Client: The target is bacterial steroid delta-isomerase: MTSTRATRTCATASISVASSSTDMASRDEIVAIPDRYIAAVAAGDVDTIMSLYNDNPRVEDPIGEPAHEGVDAVRAFYTQLRDSGFKISLTRITPVCVAGGNEAAFAFRVDVDLGEMTMSMVTHDTMVFDEDGRISQMRAYADSQATPES

The starting minibinder is: GEAERQLRIRRLKEVIRQLVRNMTGRDDEAVFQQVVNAATPAELDAIIARSPNRSALFSNGMRLAWRELKAAE

Computed backbone of the complex, before any changes:
């Protein structure tokens, strides 16, 4: 029996390229997610927010505080934000930068109507995406000790 | 005038109460009094650090409201 490995090496190189798949979400898929995210957050649409996440998400908001791990904890975080009694507006203020094939970085301006005043802040966020283009990790570089300029 | 200043102080305290509700999960009068009586940003930061819900929104909102309260007093 002749070695199929030598024959497969020549044909397998072509077959491996043809059968090779990238399991990473495309750039176009990733670039669209941050704007869908902020629209859903501003609407208090927790079901849509959760649809952007995978089945085992991790949210650090802000980084340095305990993470929200798993769908139940992440849903509770956004539900509390919806039920806070504050009106929240978000605007993306940078391009969505994609790196490593499955990560994105961007910044949002957050405007919160506190009634007597509006609070504005900027958060620099990163998202890591799984193979289905759903968010597996969200990390917010939002310094809770920084006071926005009035 | 003085009446306008007192009205603004009262409304800022109402904002702080709403933030305390969000950060502690209840109308916590003790935490509210700690916030309004804090004299420095470091004292406020310590109160925030003890709160169970320290999202960036609530923490930054609290710092802004506290600063405005101290400026108005």
């Amino acid at each position: 029996m002749t070695s199929t490995r030598a024959t497969r090496t020549c044909a397998t190189a072509s077959i491996s390229v043809a059968s090779s798949s990238t399991d990473m979400a495309s750039r176009d898929e990733i670039v669209a997610i941050p704007d869908r995210y902020i629209a859903a957050v501003a609407a208090g649409d927790v079901d849509t927010i959760m649809s952007l996440y995978n089945d085992n998400p991790r949210v650090e908001d802000p980084i340095g505080e305990p993470a929200h791990e798993g769908v139940d904890a992440v849903r509770a975080f956004y539900t509390q934000l919806r039920d806070s009694g504050f009106k929240i507006s978000l605007t993306r203020i940078t391009p969505v930068c994609v790196a490593g094939g499955n990560e994105a970085a961007f910044a949002f301006r957050v405007d919160v109507d506190l009634g007597e005043m509006t609070m504005s802040m900027v958060t620099h966020d990163t998202m890591v995406f799984d193979e289905d283009g759903r968010i597996s990790q969200m990390r917010a570089y939002a310094d809770s000790q920084a006071t926005p300029e009035s | 005038g003085e009446a306008e200043r007192q009205l603004r102080i009262r409304r800022l305290k109402e904002v702080i109460r709403q933030l305390v509700r969000n950060m502690t999960g209840r109308d916590d009068e003790a935490v509210f009094q700690q916030v309004v009586n804090a004299a420095t940003p470091a004292e406020l930061d310590a109160i925030i650090a003890r709160s169970p819900n320290r999202s960036a929104l609530f923490s930054n909102g609290m710092r802004l409201a506290w600063r405005e309260l101290k400026a108005a007093e």

All structures and binding effects discussed here are predicted by computer, not measured in a laboratory.

How does the binder fare with Leu19→Val + Asp45→Val + Ala65→Pro + Arg67→Glu?

Consultant: It ranks far lower, so the starting design stays the incumbent. Originally, Leu19 rests on target Phe86 and Ala65 grazes target Met117, while Asp45 and Arg67 have no lasting contact. The mutant cannot be placed reliably on the target. Proline may disrupt the binder's fourth helix, though no change is isolated.

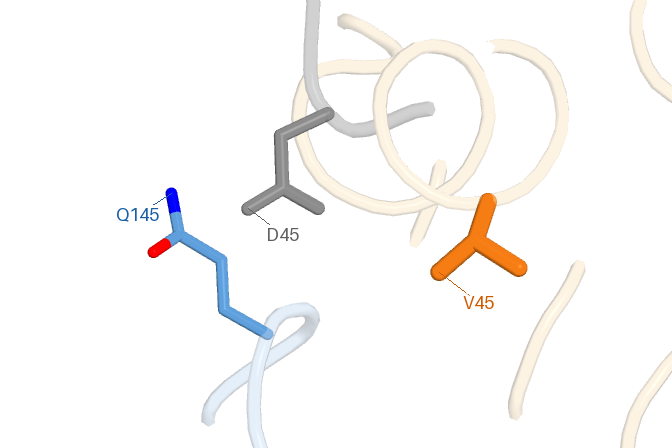
Asp45→Val near target Gln145, with the mutant overlaid on the earlier pose, the old side chain gray, the new orange and the target residue blue. Dashes in these pictures mark polar contacts in a single prediction; the discussion ignores those that don't recur across predictions.

Client: What about Leu19→Phe + Ser55→Pro?

Consultant: This is a better predicted binder and becomes the incumbent. In the first helix, Phe19 keeps leucine's contact with target Phe86 and also reaches Met119. In the loop, Ser55 only brushes the target, whereas Pro55 settles against its Phe77 and Leu81. Both changes plausibly cover more nonpolar surface, but their contributions cannot be separated.

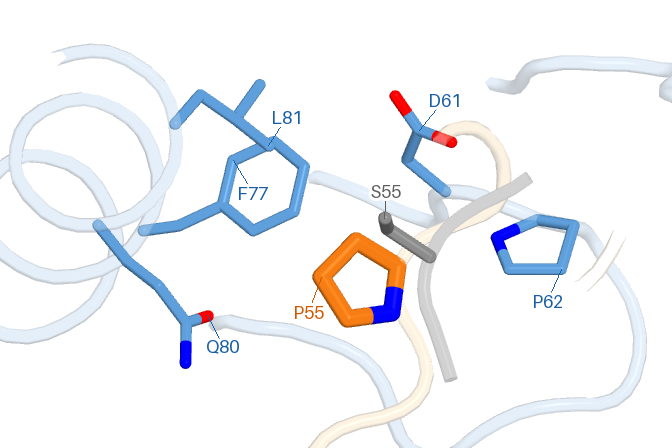
Ser55→Pro with target Asp61, Pro62, Phe77, Gln80 and Leu81.

Client: And Phe19→Gln + Gly61→Tyr?

Consultant: That mutant ranks far lower. Gln19 still meets target Phe86 but lets go of Met119. Tyr61, in the fourth helix, reaches target Phe86 and Val112, where glycine hardly touches anything, and the binder shifts position. A polar residue may suit this greasy patch poorly, or the tyrosine may crowd it.

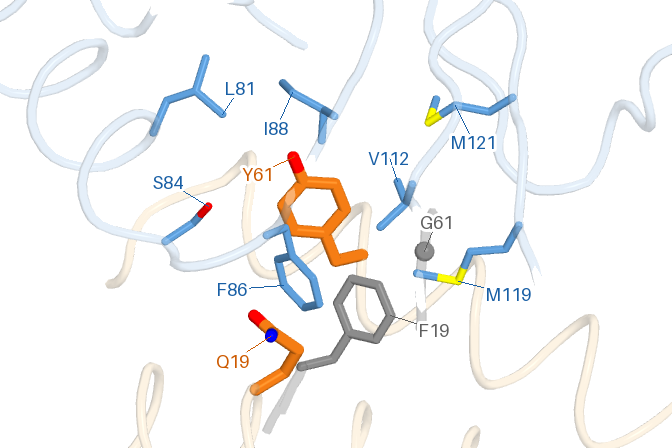
Gly61→Tyr and Phe19→Gln among target Phe86, Val112, Met119 and Met121.

Client: What comes of Phe19→Gln + Asn53→Tyr + Arg54→Gln + Arg67→Ser?

Consultant: A much poorer predicted binder. Gln19 scarcely reaches target Phe86. The binder's loop gives up Asn53's hydrogen bond to target Gln80 and Arg54's salt bridge to target Glu65, while Ser67 lacks arginine's hydrogen bonds to target Ser144. These losses probably add up.

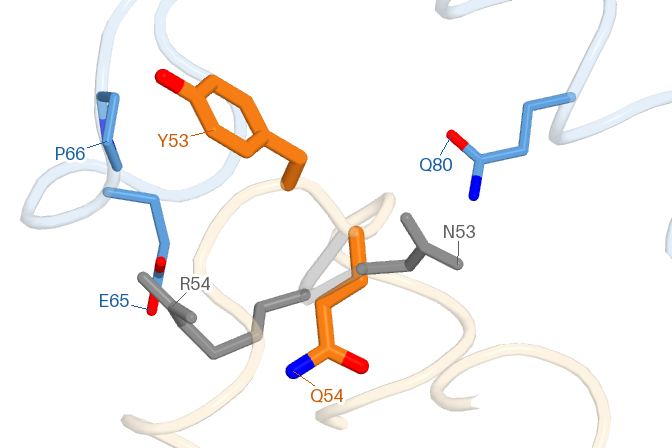
Asn53→Tyr and Arg54→Gln beside target Glu65, Pro66 and Gln80.

Client: How does Phe19→Leu + Leu57→Phe + Gly61→Tyr + Arg67→Met compare?

Consultant: It ranks far below the incumbent. In the fourth helix, Phe57 adds target Phe77 and Gln80 to leucine's contact with Leu81, and Tyr61 presses into the neighboring hydrophobic residues. However, Leu19 loses target Met119, and Met67 drops the hydrogen bonds to target Ser144. The new rings may also compete for room, since both lie against target Leu81.

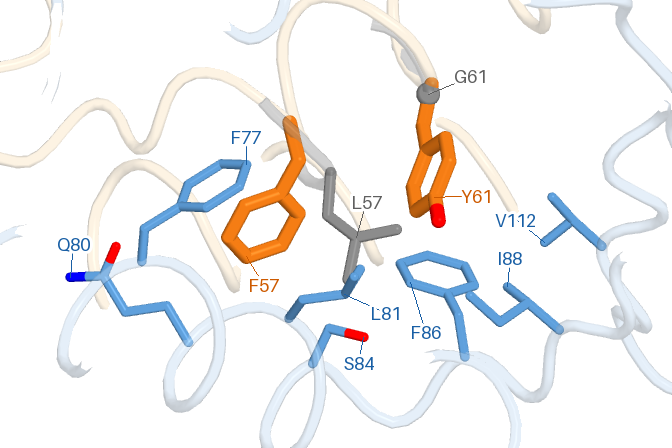
Leu57→Phe and Gly61→Tyr near target Phe77, Leu81 and Phe86, with the old binder overlaid on the new pose.

Client: What happens with Leu7→Arg + Arg11→Pro?

Consultant: The mutant ranks higher, and both first-helix changes carry forward. Position 7 has no persistent target contact either way. Pro11 still leans on target Glu116, without arginine's salt bridge, and elsewhere the backbone of binder Ala56 gains a hydrogen bond to target Asp61. The contacts at the changed positions do not explain the gain.

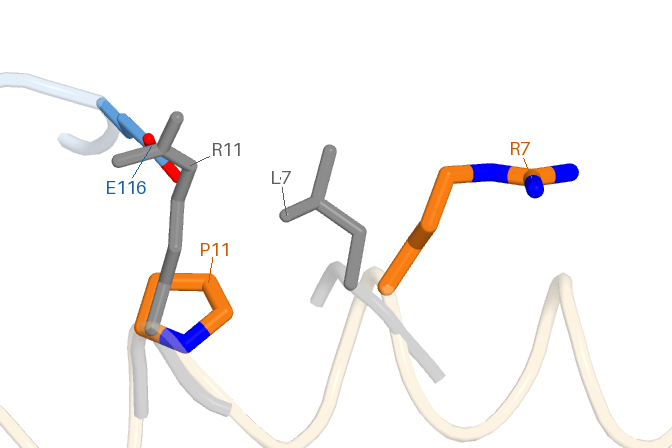
Arg11→Pro and Leu7→Arg with target Glu116.

Client: And Pro55→Tyr + Leu57→Trp?

Consultant: This pair ranks much lower. Tyr55 keeps target Phe77, trades Leu81 for His68 and hydrogen-bonds to Gln80, which loses its bond to binder Asn53. Where Leu57 sits loosely in a hydrophobic pocket, Trp57 extends as far as target Val41 and Leu90. Such bulk may strain the fit despite the added contacts.

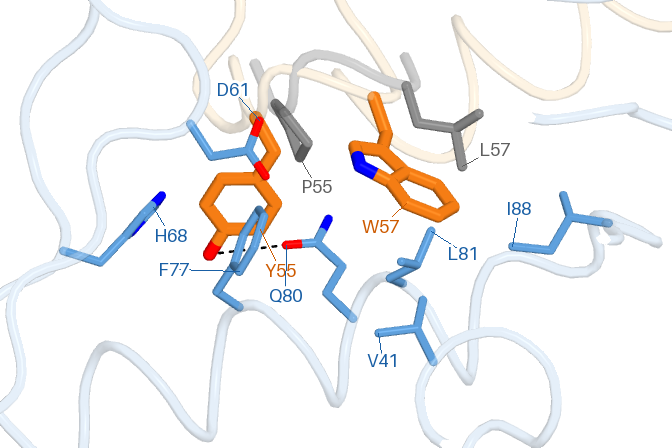
Leu57→Trp and Pro55→Tyr among target Val41, His68, Phe77, Gln80 and Leu81.

Client: Where does Pro11→Ala + Ala56→Gln + Phe58→Ile + Arg63→Gln land?

Consultant: Far lower in the ranking. Gln56 and Gln63 form hydrogen bonds to target Thr123 and Ser144 respectively, but Ala11 leaves target Glu116. Phe58, in the fourth helix, spans target Gln80, Leu81, Ser84 and Phe86, whereas Ile58 merely skims Phe86. Losing that broad ring is a plausible cost, although it is not tested alone.

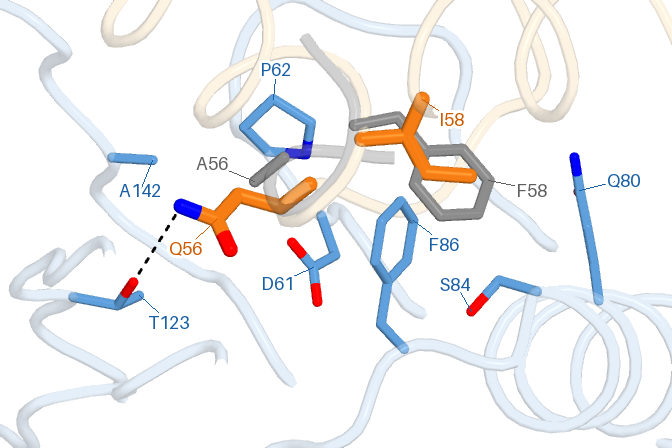
Ala56→Gln and Phe58→Ile with target Asp61, Pro62, Phe86 and Thr123.

Client: What about Phe19→Ala + Leu57→Phe + Phe58→Leu + Arg67→Pro?

Consultant: It is a far poorer predicted binder, and its pose moves. Phe57 rests on target Leu81, but Ala19 and Leu58 retain only traces of the contacts the rings make. Pro67 gives up the bonds to target Ser144 and may distort its helix. One added ring apparently cannot offset all this.

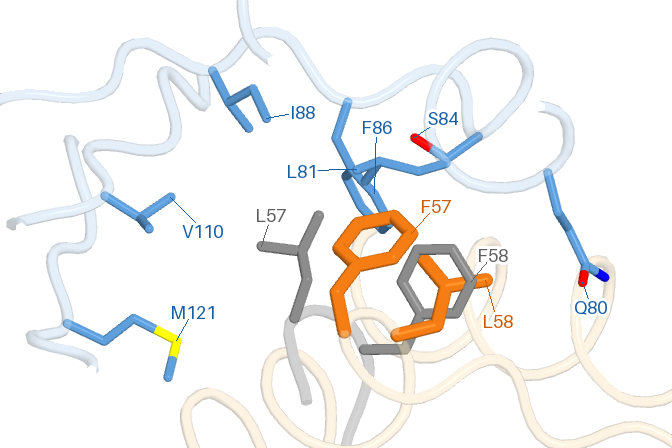
Leu57→Phe and Phe58→Leu near target Leu81, Ser84, Phe86 and Ile88.

Client: How does Pro11→Arg + Arg63→His do?

Consultant: It ranks lower. Arg11 restores the salt bridge to target Glu116, and His63, in the fourth helix, lies against target Ser144 as arginine does. Binder Arg67, however, loses a hydrogen bond to that serine. Either change could be responsible, and regaining the salt bridge is not enough to lift the pair.

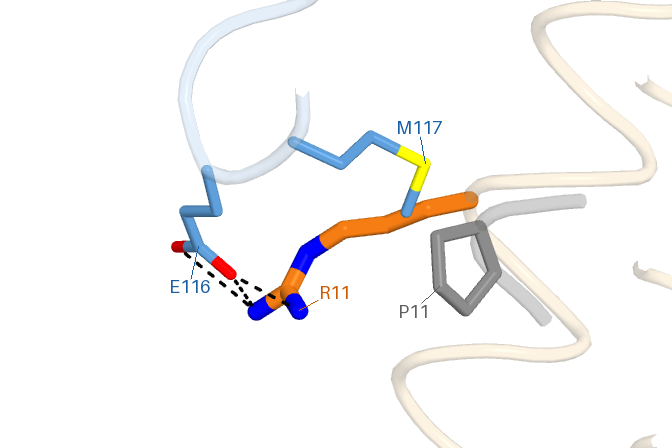
Pro11→Arg beside target Glu116 and Met117.

Client: And Val15→Leu + Arg54→Tyr + Pro55→Arg + Phe58→Glu?

Consultant: That combination ranks far lower. Leu15 keeps target Leu114 but not Met117, Tyr54 cannot form the salt bridge to target Glu65, and Arg55 exchanges target Leu81 for Gln80. Glu58 loses nearly all of the ring's contacts, and its charge is probably ill suited to that largely nonpolar surface.

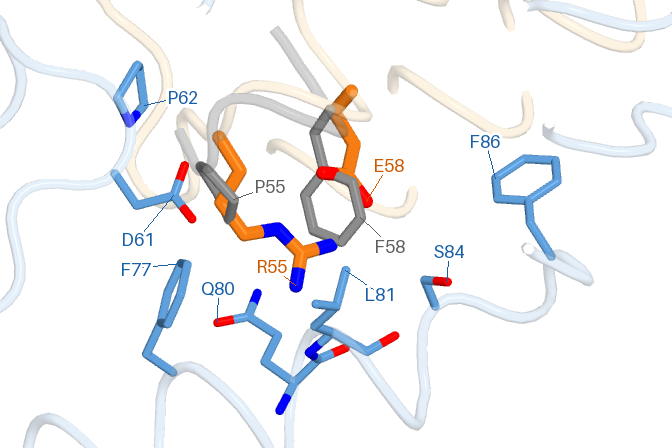
Pro55→Arg and Phe58→Glu with target Phe77, Gln80, Leu81, Ser84 and Phe86.

Client: What does Gln18→Ile + Ala56→Lys + Arg63→Phe + Leu64→Tyr give?

Consultant: A much poorer predicted binder. Ile18 stays on target Phe86, and Phe63 adds target Gln145. Tyr64 hydrogen-bonds to the target backbone at Asp143 and Ala146 but leaves Met119. Lys56 loses alanine's close fit against target Asp61 and Pro62, along with the backbone hydrogen bond, suggesting that a small residue fits there more easily.

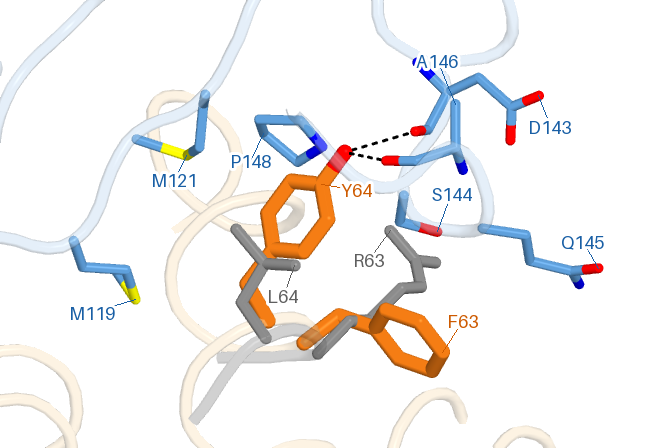
Leu64→Tyr and Arg63→Phe near target Met121, Asp143, Ser144, Gln145 and Ala146.

Client: How about Pro55→Ser + Ala65→Pro?

Consultant: It ranks far lower, with no dependable pose from which to read contacts. The incumbent's Pro55 sits on target Phe77 and Leu81, while Ala65 only grazes target Met119. Ser55 is compatible with a pose in the starting design, so suspicion falls on Pro65, which both unplaceable mutants share. Proline lacks the backbone hydrogen that helps hold a helix together.

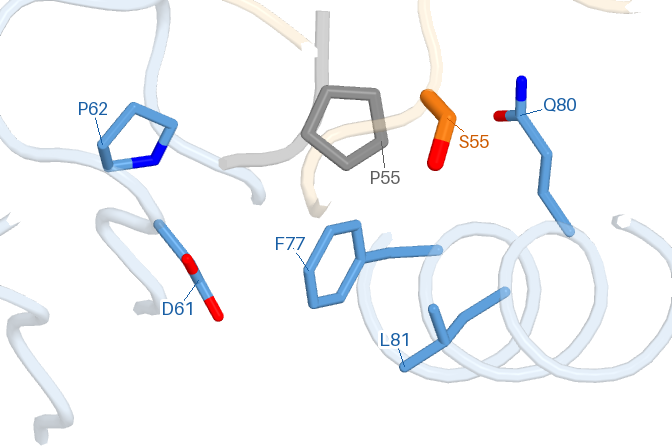
Pro55→Ser with target Asp61, Pro62, Phe77, Gln80 and Leu81.

Client: And Val15→Phe + Leu64→His?

Consultant: This mutant is a poorer predicted binder. Phe15, in the first helix, keeps target Leu114 and spreads onto Phe86, Val112 and Met119, but binder Phe19 loses its contact with Phe86. His64 keeps target Met119 and Met121 and bonds to the backbone of Ser144. The new phenylalanine may displace its neighbor, or histidine may suit the methionines less than leucine does.

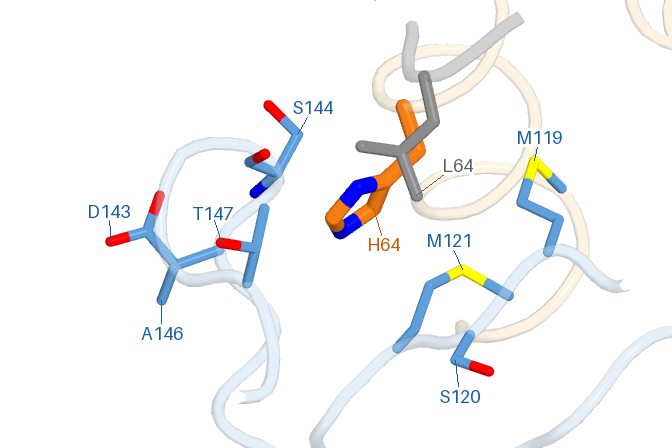
Leu64→His beside target Met119, Met121 and Ser144.

Client: What happens with Pro11→Leu + Ala39→Glu + Ala42→Glu + Leu57→Phe?

Consultant: It ranks higher and takes over as the incumbent. Phe57 fits against target Leu81, Phe86, Ile88, Val110, Val112 and Met121, all of which leucine only brushes. Position 11 moves from target Glu116 to Met117, and neither new glutamate holds a target contact. Filling the pocket is a likely contributor, though it is not isolated. The earlier Phe57 mutants also replace Phe19 and Arg67, which may explain their different fate.

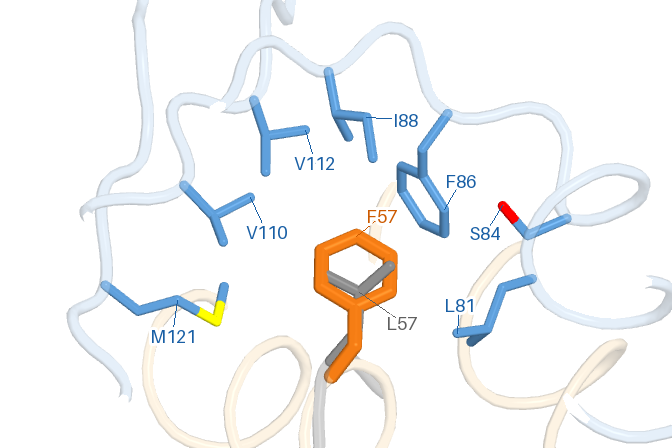
Leu57→Phe among target Leu81, Phe86, Ile88, Val110, Val112 and Met121.

Client: How does Arg63→His + Glu68→Tyr fare?

Consultant: It ranks much lower. His63 stays on target Ser144. Tyr68, unlike the glutamate, lies firmly on target Met117 and Met119 and bonds to the backbone of Ser120. Meanwhile, binder Gln18 loses its hydrogen bonds to target Ser84 and Gly85, and binder Phe19 loses target Met119. The fourth helix may be gaining contact at the first helix's expense.

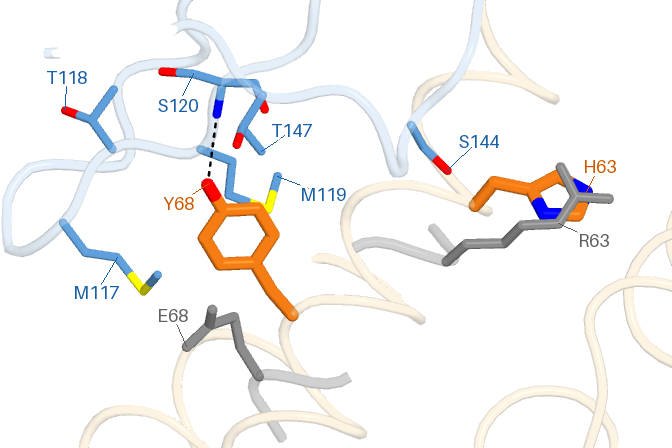
Glu68→Tyr and Arg63→His with target Met117, Met119, Ser120 and Ser144.

Client: Which design is best overall?

Consultant: The one carrying Leu7→Arg + Arg11→Leu + Leu19→Phe + Ala39→Glu + Ala42→Glu + Ser55→Pro + Leu57→Phe. It ranks far higher than the start, and its interface is predicted with confidence.

Its sequence is: GEAERQRRIRLLKEVIRQFVRNMTGRDDEAVFQQVVNAETPEELDAIIARSPNRPAFFSNGMRLAWRELKAAE

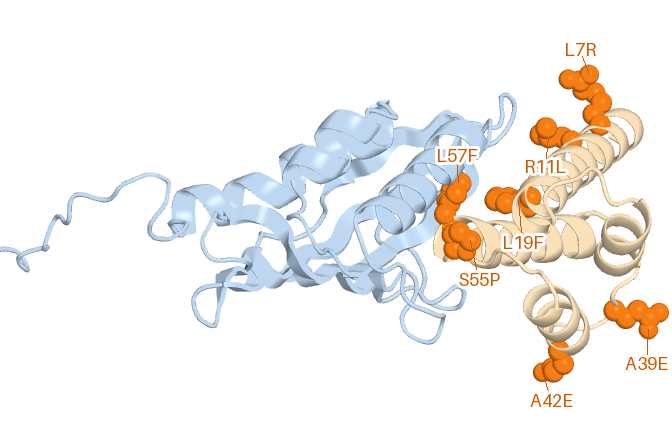
The whole final complex, with the target pale blue, the binder pale orange and side chains that differ from the start as orange spheres.

Client: So what does this target want from a binder?

Consultant: The predictions favor an aromatic center: Phe57 in the pocket around target Leu81, Ile88 and Val112, Phe19 across target Phe86 and Met119, and Phe58 against target Gln80, Leu81 and Ser84. Smaller nonpolar side chains surround it, with Pro55 on target Phe77, Ala56 on target Asp61 and Pro62, Val15 on target Leu114, and Leu11, Leu12 and Leu64 on the target's methionines.

At the rim they favor polar partners: Gln18 and Asn22 for the target backbone around Ser84, Asn53 for target Gln80, Arg54 for target Glu65, and Arg63 and Arg67 beside target Ser144.

Because the changes come in groups, these preferences are inferences. The predictions argue against proline at binder position 65, smaller or polar replacements at 19 and 58, long side chains at 56, tryptophan at 57 and tyrosine at 61. They favor added bulk where it fills available space and leaves the surrounding contacts largely intact.